Comparing antibody variants against a phage tail protein

The target is a phage tail protein from Gammaproteobacteria: MFEEEKTITLNKPLVLGTGDAAQTWAEITLREPNAGEIAKAQVGAATDTDITINLASAVTKVPRRAIEQLCQRDLRTVGAFFGQISDAGALEAGQS

The starting antibody Fv, with each chain numbered sequentially, is: VH: QITLKESGPTLVKPTQTLTLTCTVSGFSLKYHGVHWIRQPPGKALEWLGVIGLKGGTEYNAAFMSRLTITKDNSKNQVVLTMNNMDPVDTATYYCARLQAFAFYIAYWGQGTLVTVSS VL: DIQMTQSPSSLSASVGDRVTITCKASQDIDIFLAWYQQKPGKAPKLLIYDASNRATGVPDRFSGSGYGTDFTFTISSLQPEDIATYFCQQDKTSPYTFGQGTKLEIK

All structures and binding effects described here are predicted by computation, not measured in a laboratory.

Does heavy-chain Y31H sacrifice predicted binding strength?

Result: No, predicted strength is preserved. In CDR-H1, the tyrosine rests against target Q42. The histidine ring keeps that contact and adds a hydrogen bond, while light-chain D30 stops packing against target R73. Either ring appears to suit this spot. The starting design remains the reference, the best design so far, on which each new variant is built and against which it is judged.

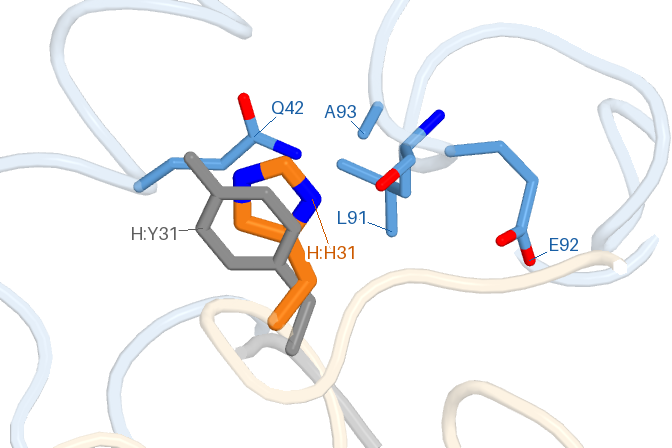
Heavy-chain Y31H, with the old side chain in gray, the new one in orange, and target Q42, L91, E92 and A93 in blue. Each close-up shows one of several predicted models, with close polar atoms joined by dashes; the text goes by what most predictions agree on, which may be fewer bonds.

Will the target be bound less tightly in the model after heavy-chain L53H?

Result: Yes, it is predicted to be bound less tightly. This CDR-H2 leucine lies against target T47 and D48. With histidine, the antibody shifts, and the new ring meets target G94 and Q95, hydrogen bonding to the latter's backbone. CDR-H1 also gains backbone bonds to Q95, but heavy-chain K54 leaves target A46. The new bonds apparently cannot replace the original packing, so leucine stays.

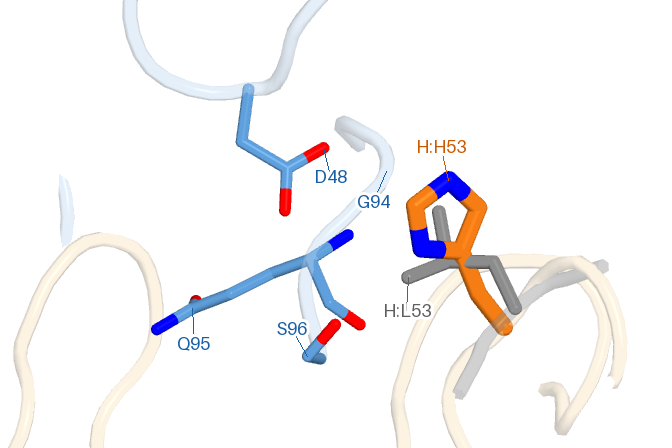
Heavy-chain L53H with target D48, G94, Q95 and S96, the old binder overlaid on the new pose.

Pick the right word for the light-chain D30E variant's modelled binding: stronger or weaker?

Result: Weaker, by prediction. The CDR-L1 aspartate packs against target R73 and forms a salt bridge with it, whereas glutamate only grazes it. The charge is the same, so the extra methylene probably misplaces the carboxylate. Although heavy-chain F103 gains contact with target L75, the mutation is dropped.

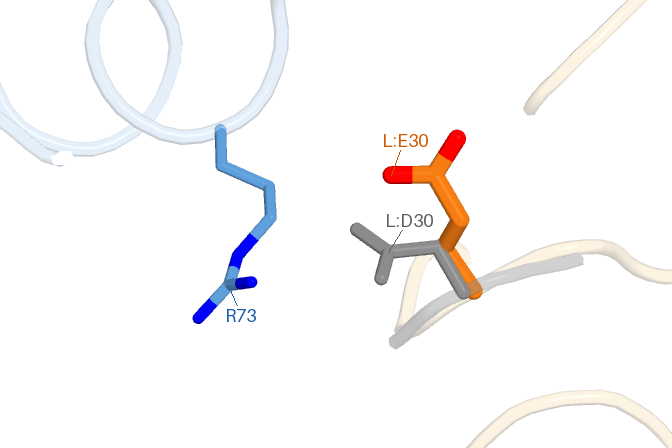
Light-chain D30E beside target R73.

In your view, is the light-chain F32H variant a gain or a loss for predicted binding?

Result: Seemingly a large predicted loss. The phenylalanine in CDR-L1 lies across target Q72, R73 and R76. The variant cannot be placed on the target with confidence, so its contacts are unknown. A smaller, more polar ring may be a poor partner for the hydrocarbon stretches of those long side chains. The reference keeps phenylalanine.

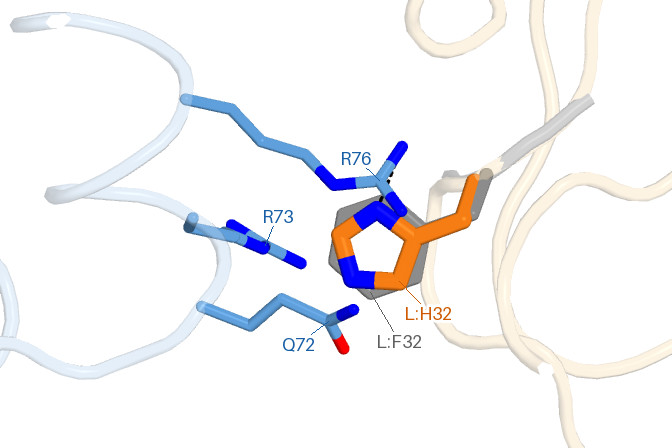
Light-chain F32H with target Q72, R73 and R76.

Is computed binding gained or reduced with light-chain K92Q?

Result: Neither; the prediction is essentially unchanged. Both lysine and glutamine at this CDR-L3 position merely brush target Q72 and R76, which may explain the tolerance. Elsewhere, light-chain I31 replaces D30 in packing against target R73, and heavy-chain Y107 loses its hydrogen bond to target D87. The reference stands.

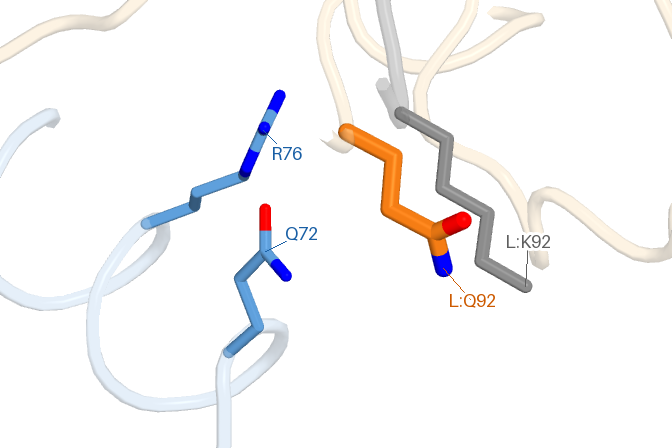
Light-chain K92Q near target Q72 and R76.

How would you describe the expected impact of heavy-chain R97F on binding?

Result: Strongly negative, most likely, according to the prediction. This CDR-H3 arginine forms a salt bridge with target E92. With phenylalanine, no reliable bound arrangement emerges. An uncharged ring cannot replace that ion pair, a plausible reason for the loss, and arginine is retained.

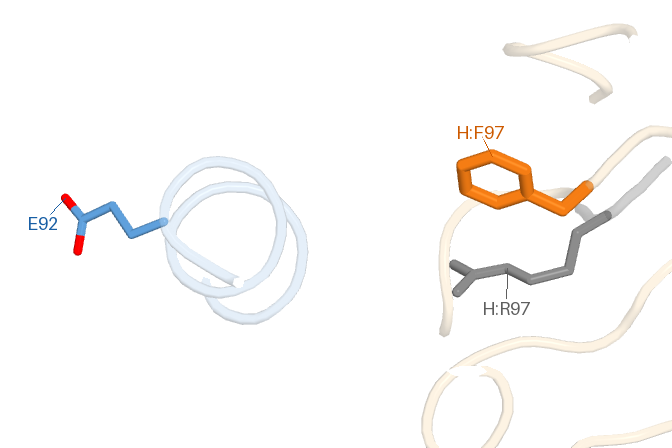
Heavy-chain R97F with target E92.

Does heavy-chain Q99K sacrifice modelled binding strength?

Result: No, modelled strength improves. The CDR-H3 glutamine scarcely reaches target G83 and D87, while lysine makes a salt bridge with target E92. Heavy-chain I2, F27 and Y31 also settle against target E92, A93 and Q95, respectively, though heavy-chain Y107 gives up its bond to D87. Added positive charge seems to suit this acidic stretch. This variant becomes the reference.

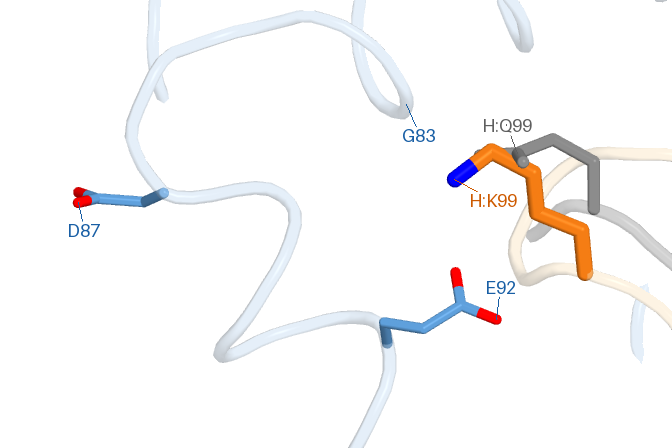
Heavy-chain Q99K with target G83, D87 and E92.

Will the computed hold on the target be less tight after heavy-chain L53T?

Result: Yes, the computed hold is less tight. In the current reference, the leucine touches target A45, A46, T47, D48 and I51. Threonine trades that packing for hydrogen bonds to the backbone of A45 and A46. Broad nonpolar contact appears to be worth more here than bonds from a short polar side chain, and the mutation is set aside.

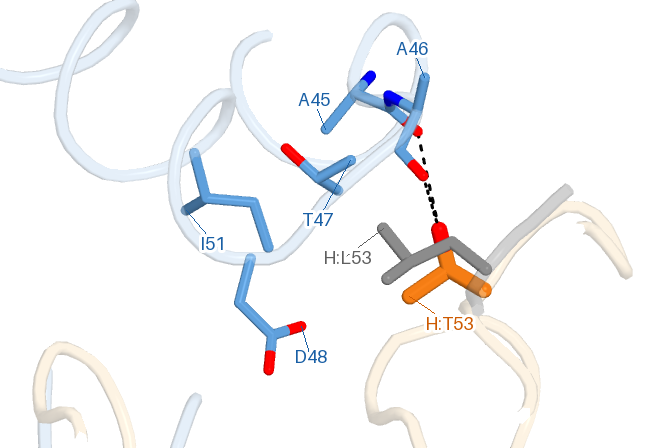
Heavy-chain L53T with target A45, A46, T47, D48 and I51.

Which word fits the heavy-chain R97N variant's predicted binding: stronger or weaker?

Result: Much weaker, in the prediction. By now the arginine holds target E92 through packing, a salt bridge and a hydrogen bond to its backbone. The shorter, neutral asparagine makes no lasting target contact. The antibody moves, heavy-chain K99 exchanges its E92 salt bridge for contact with target G83, and heavy-chain I2 and F27 lose their packing. Together with R97F, this suggests that arginine's charge and reach matter. It stays in the reference.

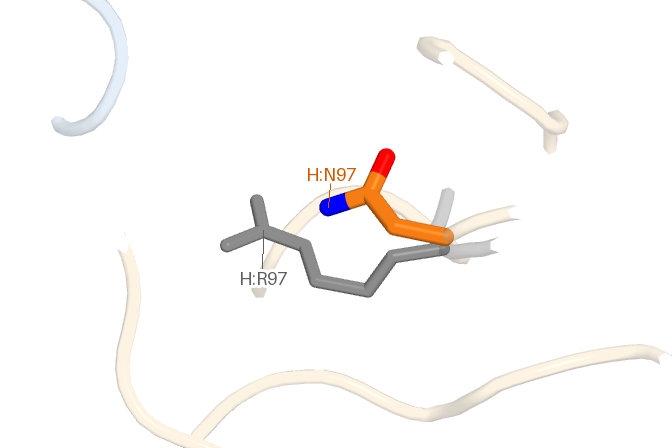
Heavy-chain R97N, with the old binder overlaid on the new pose and no target residue close enough to draw.

Would you call the heavy-chain G52D variant a gain or a loss for modelled binding?

Result: Seemingly a gain in the model. The CDR-H2 glycine has no consistent target contact, and aspartate only skims target A46 and T47, which explains little. Its neighbor, heavy-chain L53, does gain a backbone-to-backbone hydrogen bond with A46, so replacing the flexible glycine may steady the loop. G52D joins Q99K in the reference.

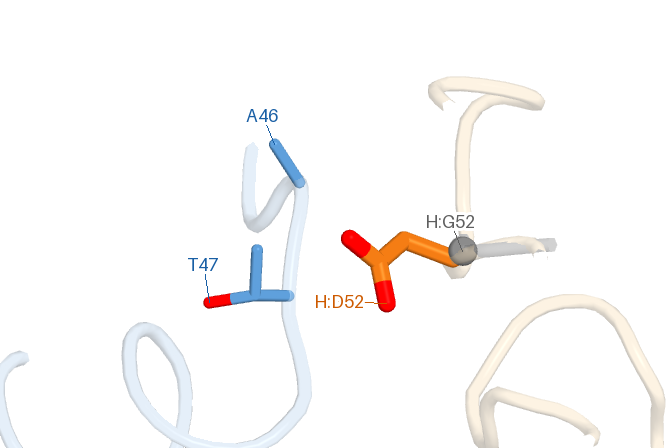
Heavy-chain G52D near target A46 and T47.

Is predicted binding gained or reduced with heavy-chain H32L?

Result: Predicted binding is reduced. The CDR-H1 histidine hydrogen bonds to the backbone of target L91 and E92. Leucine's side chain cannot make such bonds and has only glancing contact with target D48. Heavy-chain G33 also loses its backbone bond to D48, and heavy-chain L53 loses both its D48 packing and its bond to target A46. The histidine may help position these neighbors, and it is kept.

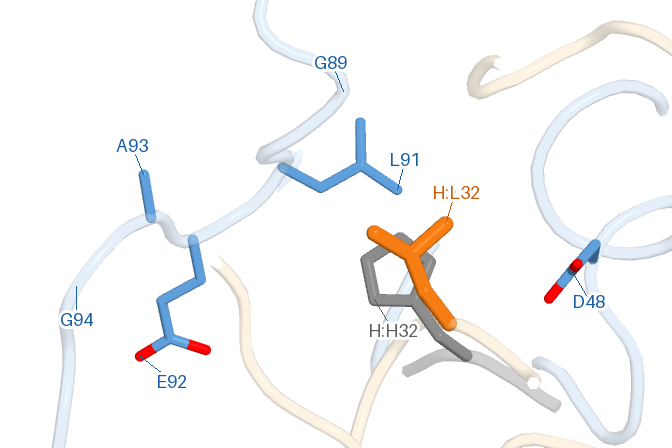
Heavy-chain H32L with target D48, G89, L91, E92, A93 and G94.

How would you describe the computed impact of heavy-chain G33S on binding?

Result: Positive, most likely, as computed. This CDR-H1 glycine bonds to target D48 through its backbone. Serine preserves that bond and adds another from its hydroxyl, a good partner for a carboxylate and a likely source of the gain. Heavy-chain F101 gains packing with target I51 and a backbone bond to T52, and heavy-chain K99 meets target G83.

There are losses at target E92: the salt bridge from heavy-chain K99 and hydrogen bonds from heavy-chain R97 and A100. Even so, G33S is carried into the reference.

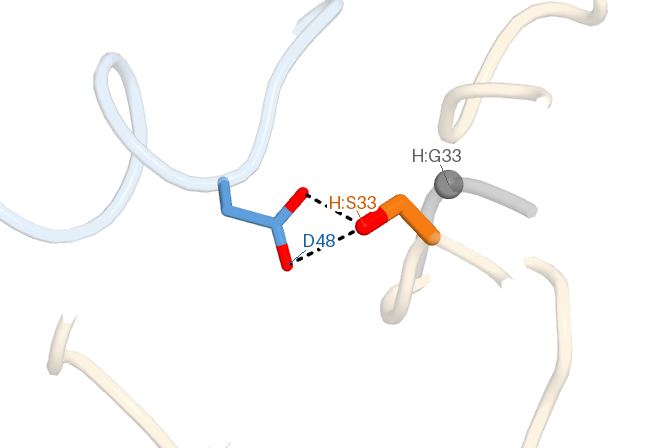
Heavy-chain G33S beside target D48.

Does heavy-chain I105L sacrifice expected binding strength?

Result: No, expected strength is preserved. Neither isoleucine nor leucine at this CDR-H3 position stays in contact with the target, and exchanging such similar nonpolar residues probably disturbs little. Heavy-chain Y107 picks up contact with target E92 without clear benefit, so the reference is unchanged.

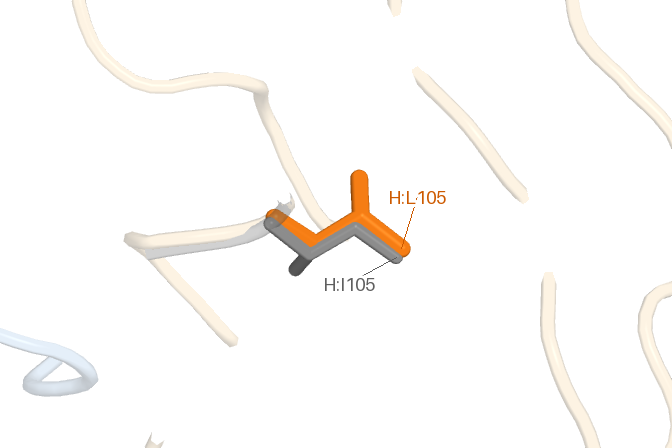
Heavy-chain I105L, with no target residue near enough to show.

Will the target be bound less tightly in the prediction after heavy-chain L53D?

Result: Yes, far less tightly, the model predicts. Leucine covers target A45 through D48 and I51, and shares a backbone bond with A46. Aspartate retains only packing against A46. The antibody repositions, heavy-chain S33 loses its bonds to D48, and heavy-chain Y31 leaves target Q42, although heavy-chain F101 finds new contacts with target D48 and G79. Lost packing probably hurts, as with histidine and threonine, and repulsion from D48 may add to the cost. Leucine remains.

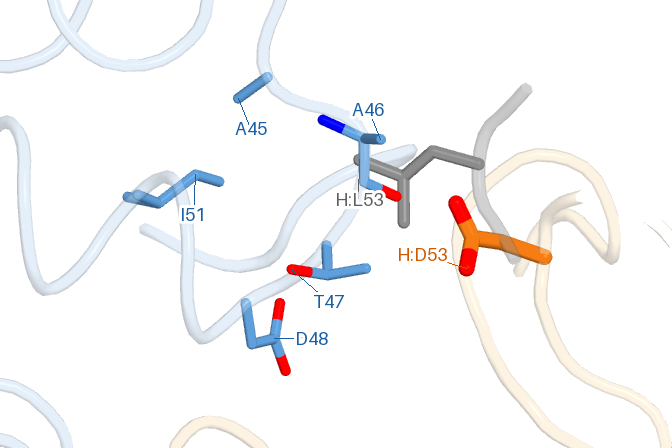
Heavy-chain L53D with target A45, A46, T47, D48 and I51, the old binder overlaid on the new pose.

Pick the word for the heavy-chain G26N variant's computed binding: stronger or weaker?

Result: Neither; computed binding is about equal. The CDR-H1 glycine just brushes target Q95, and asparagine makes no persistent contact. Little seems to depend on this peripheral position, and the mutation is not kept.

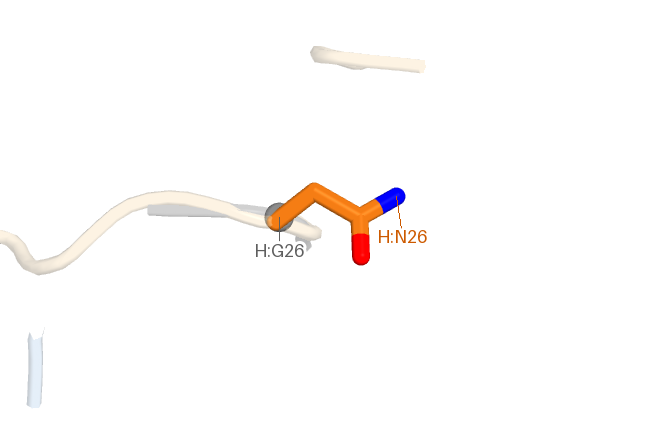
Heavy-chain G26N, with no target residue close enough to draw.

The best design overall carries heavy-chain G33S, G52D and Q99K. It is predicted to bind far better than the start, with a confidently modelled interface, and its sequence is: VH: QITLKESGPTLVKPTQTLTLTCTVSGFSLKYHSVHWIRQPPGKALEWLGVIDLKGGTEYNAAFMSRLTITKDNSKNQVVLTMNNMDPVDTATYYCARLKAFAFYIAYWGQGTLVTVSS VL: DIQMTQSPSSLSASVGDRVTITCKASQDIDIFLAWYQQKPGKAPKLLIYDASNRATGVPDRFSGSGYGTDFTFTISSLQPEDIATYFCQQDKTSPYTFGQGTKLEIK

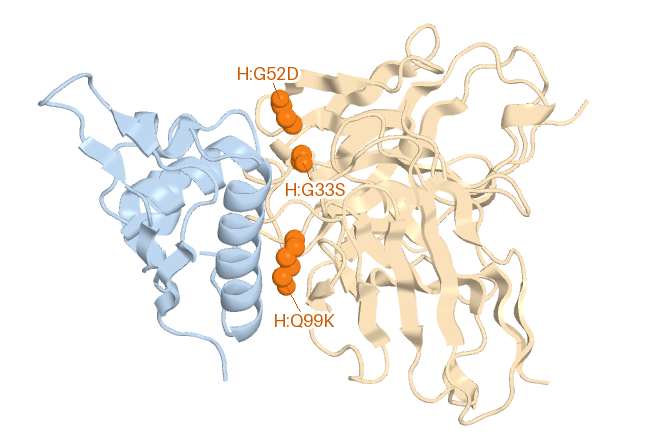
The whole final complex, with the target in pale blue, the binder in pale orange, and side chains that differ from the start as orange spheres.

Against this target, the predictions favor matching charges in separate patches. The target's acidic E92 and D87 call for long, positive side chains, supplied in the final design by heavy-chain R97 and K99, respectively. Its basic R73 pairs with light-chain D30, where aspartate fares better than glutamate, and its R76 pairs with light-chain D50 and D91.

The predictions also favor nonpolar packing: phenylalanine at light-chain 32 across target Q72, R73 and R76, and leucine at heavy-chain 53 along target A45 through D48 and I51. Heavy-chain F101 and F103 lie against the target's helices, although no variant tests them. Among the polar choices, the modelled preferences on the heavy chain are serine at 33 to bond with target D48, histidine over leucine at 32, and aspartate over glycine at 52.

The changes to avoid, on these predictions, are neutral replacements for heavy-chain R97, polar or acidic ones for heavy-chain L53, and a smaller, more polar ring in place of light-chain F32. The substitutions tried at heavy-chain 26, 31 and 105 and light-chain 92 make little predicted difference.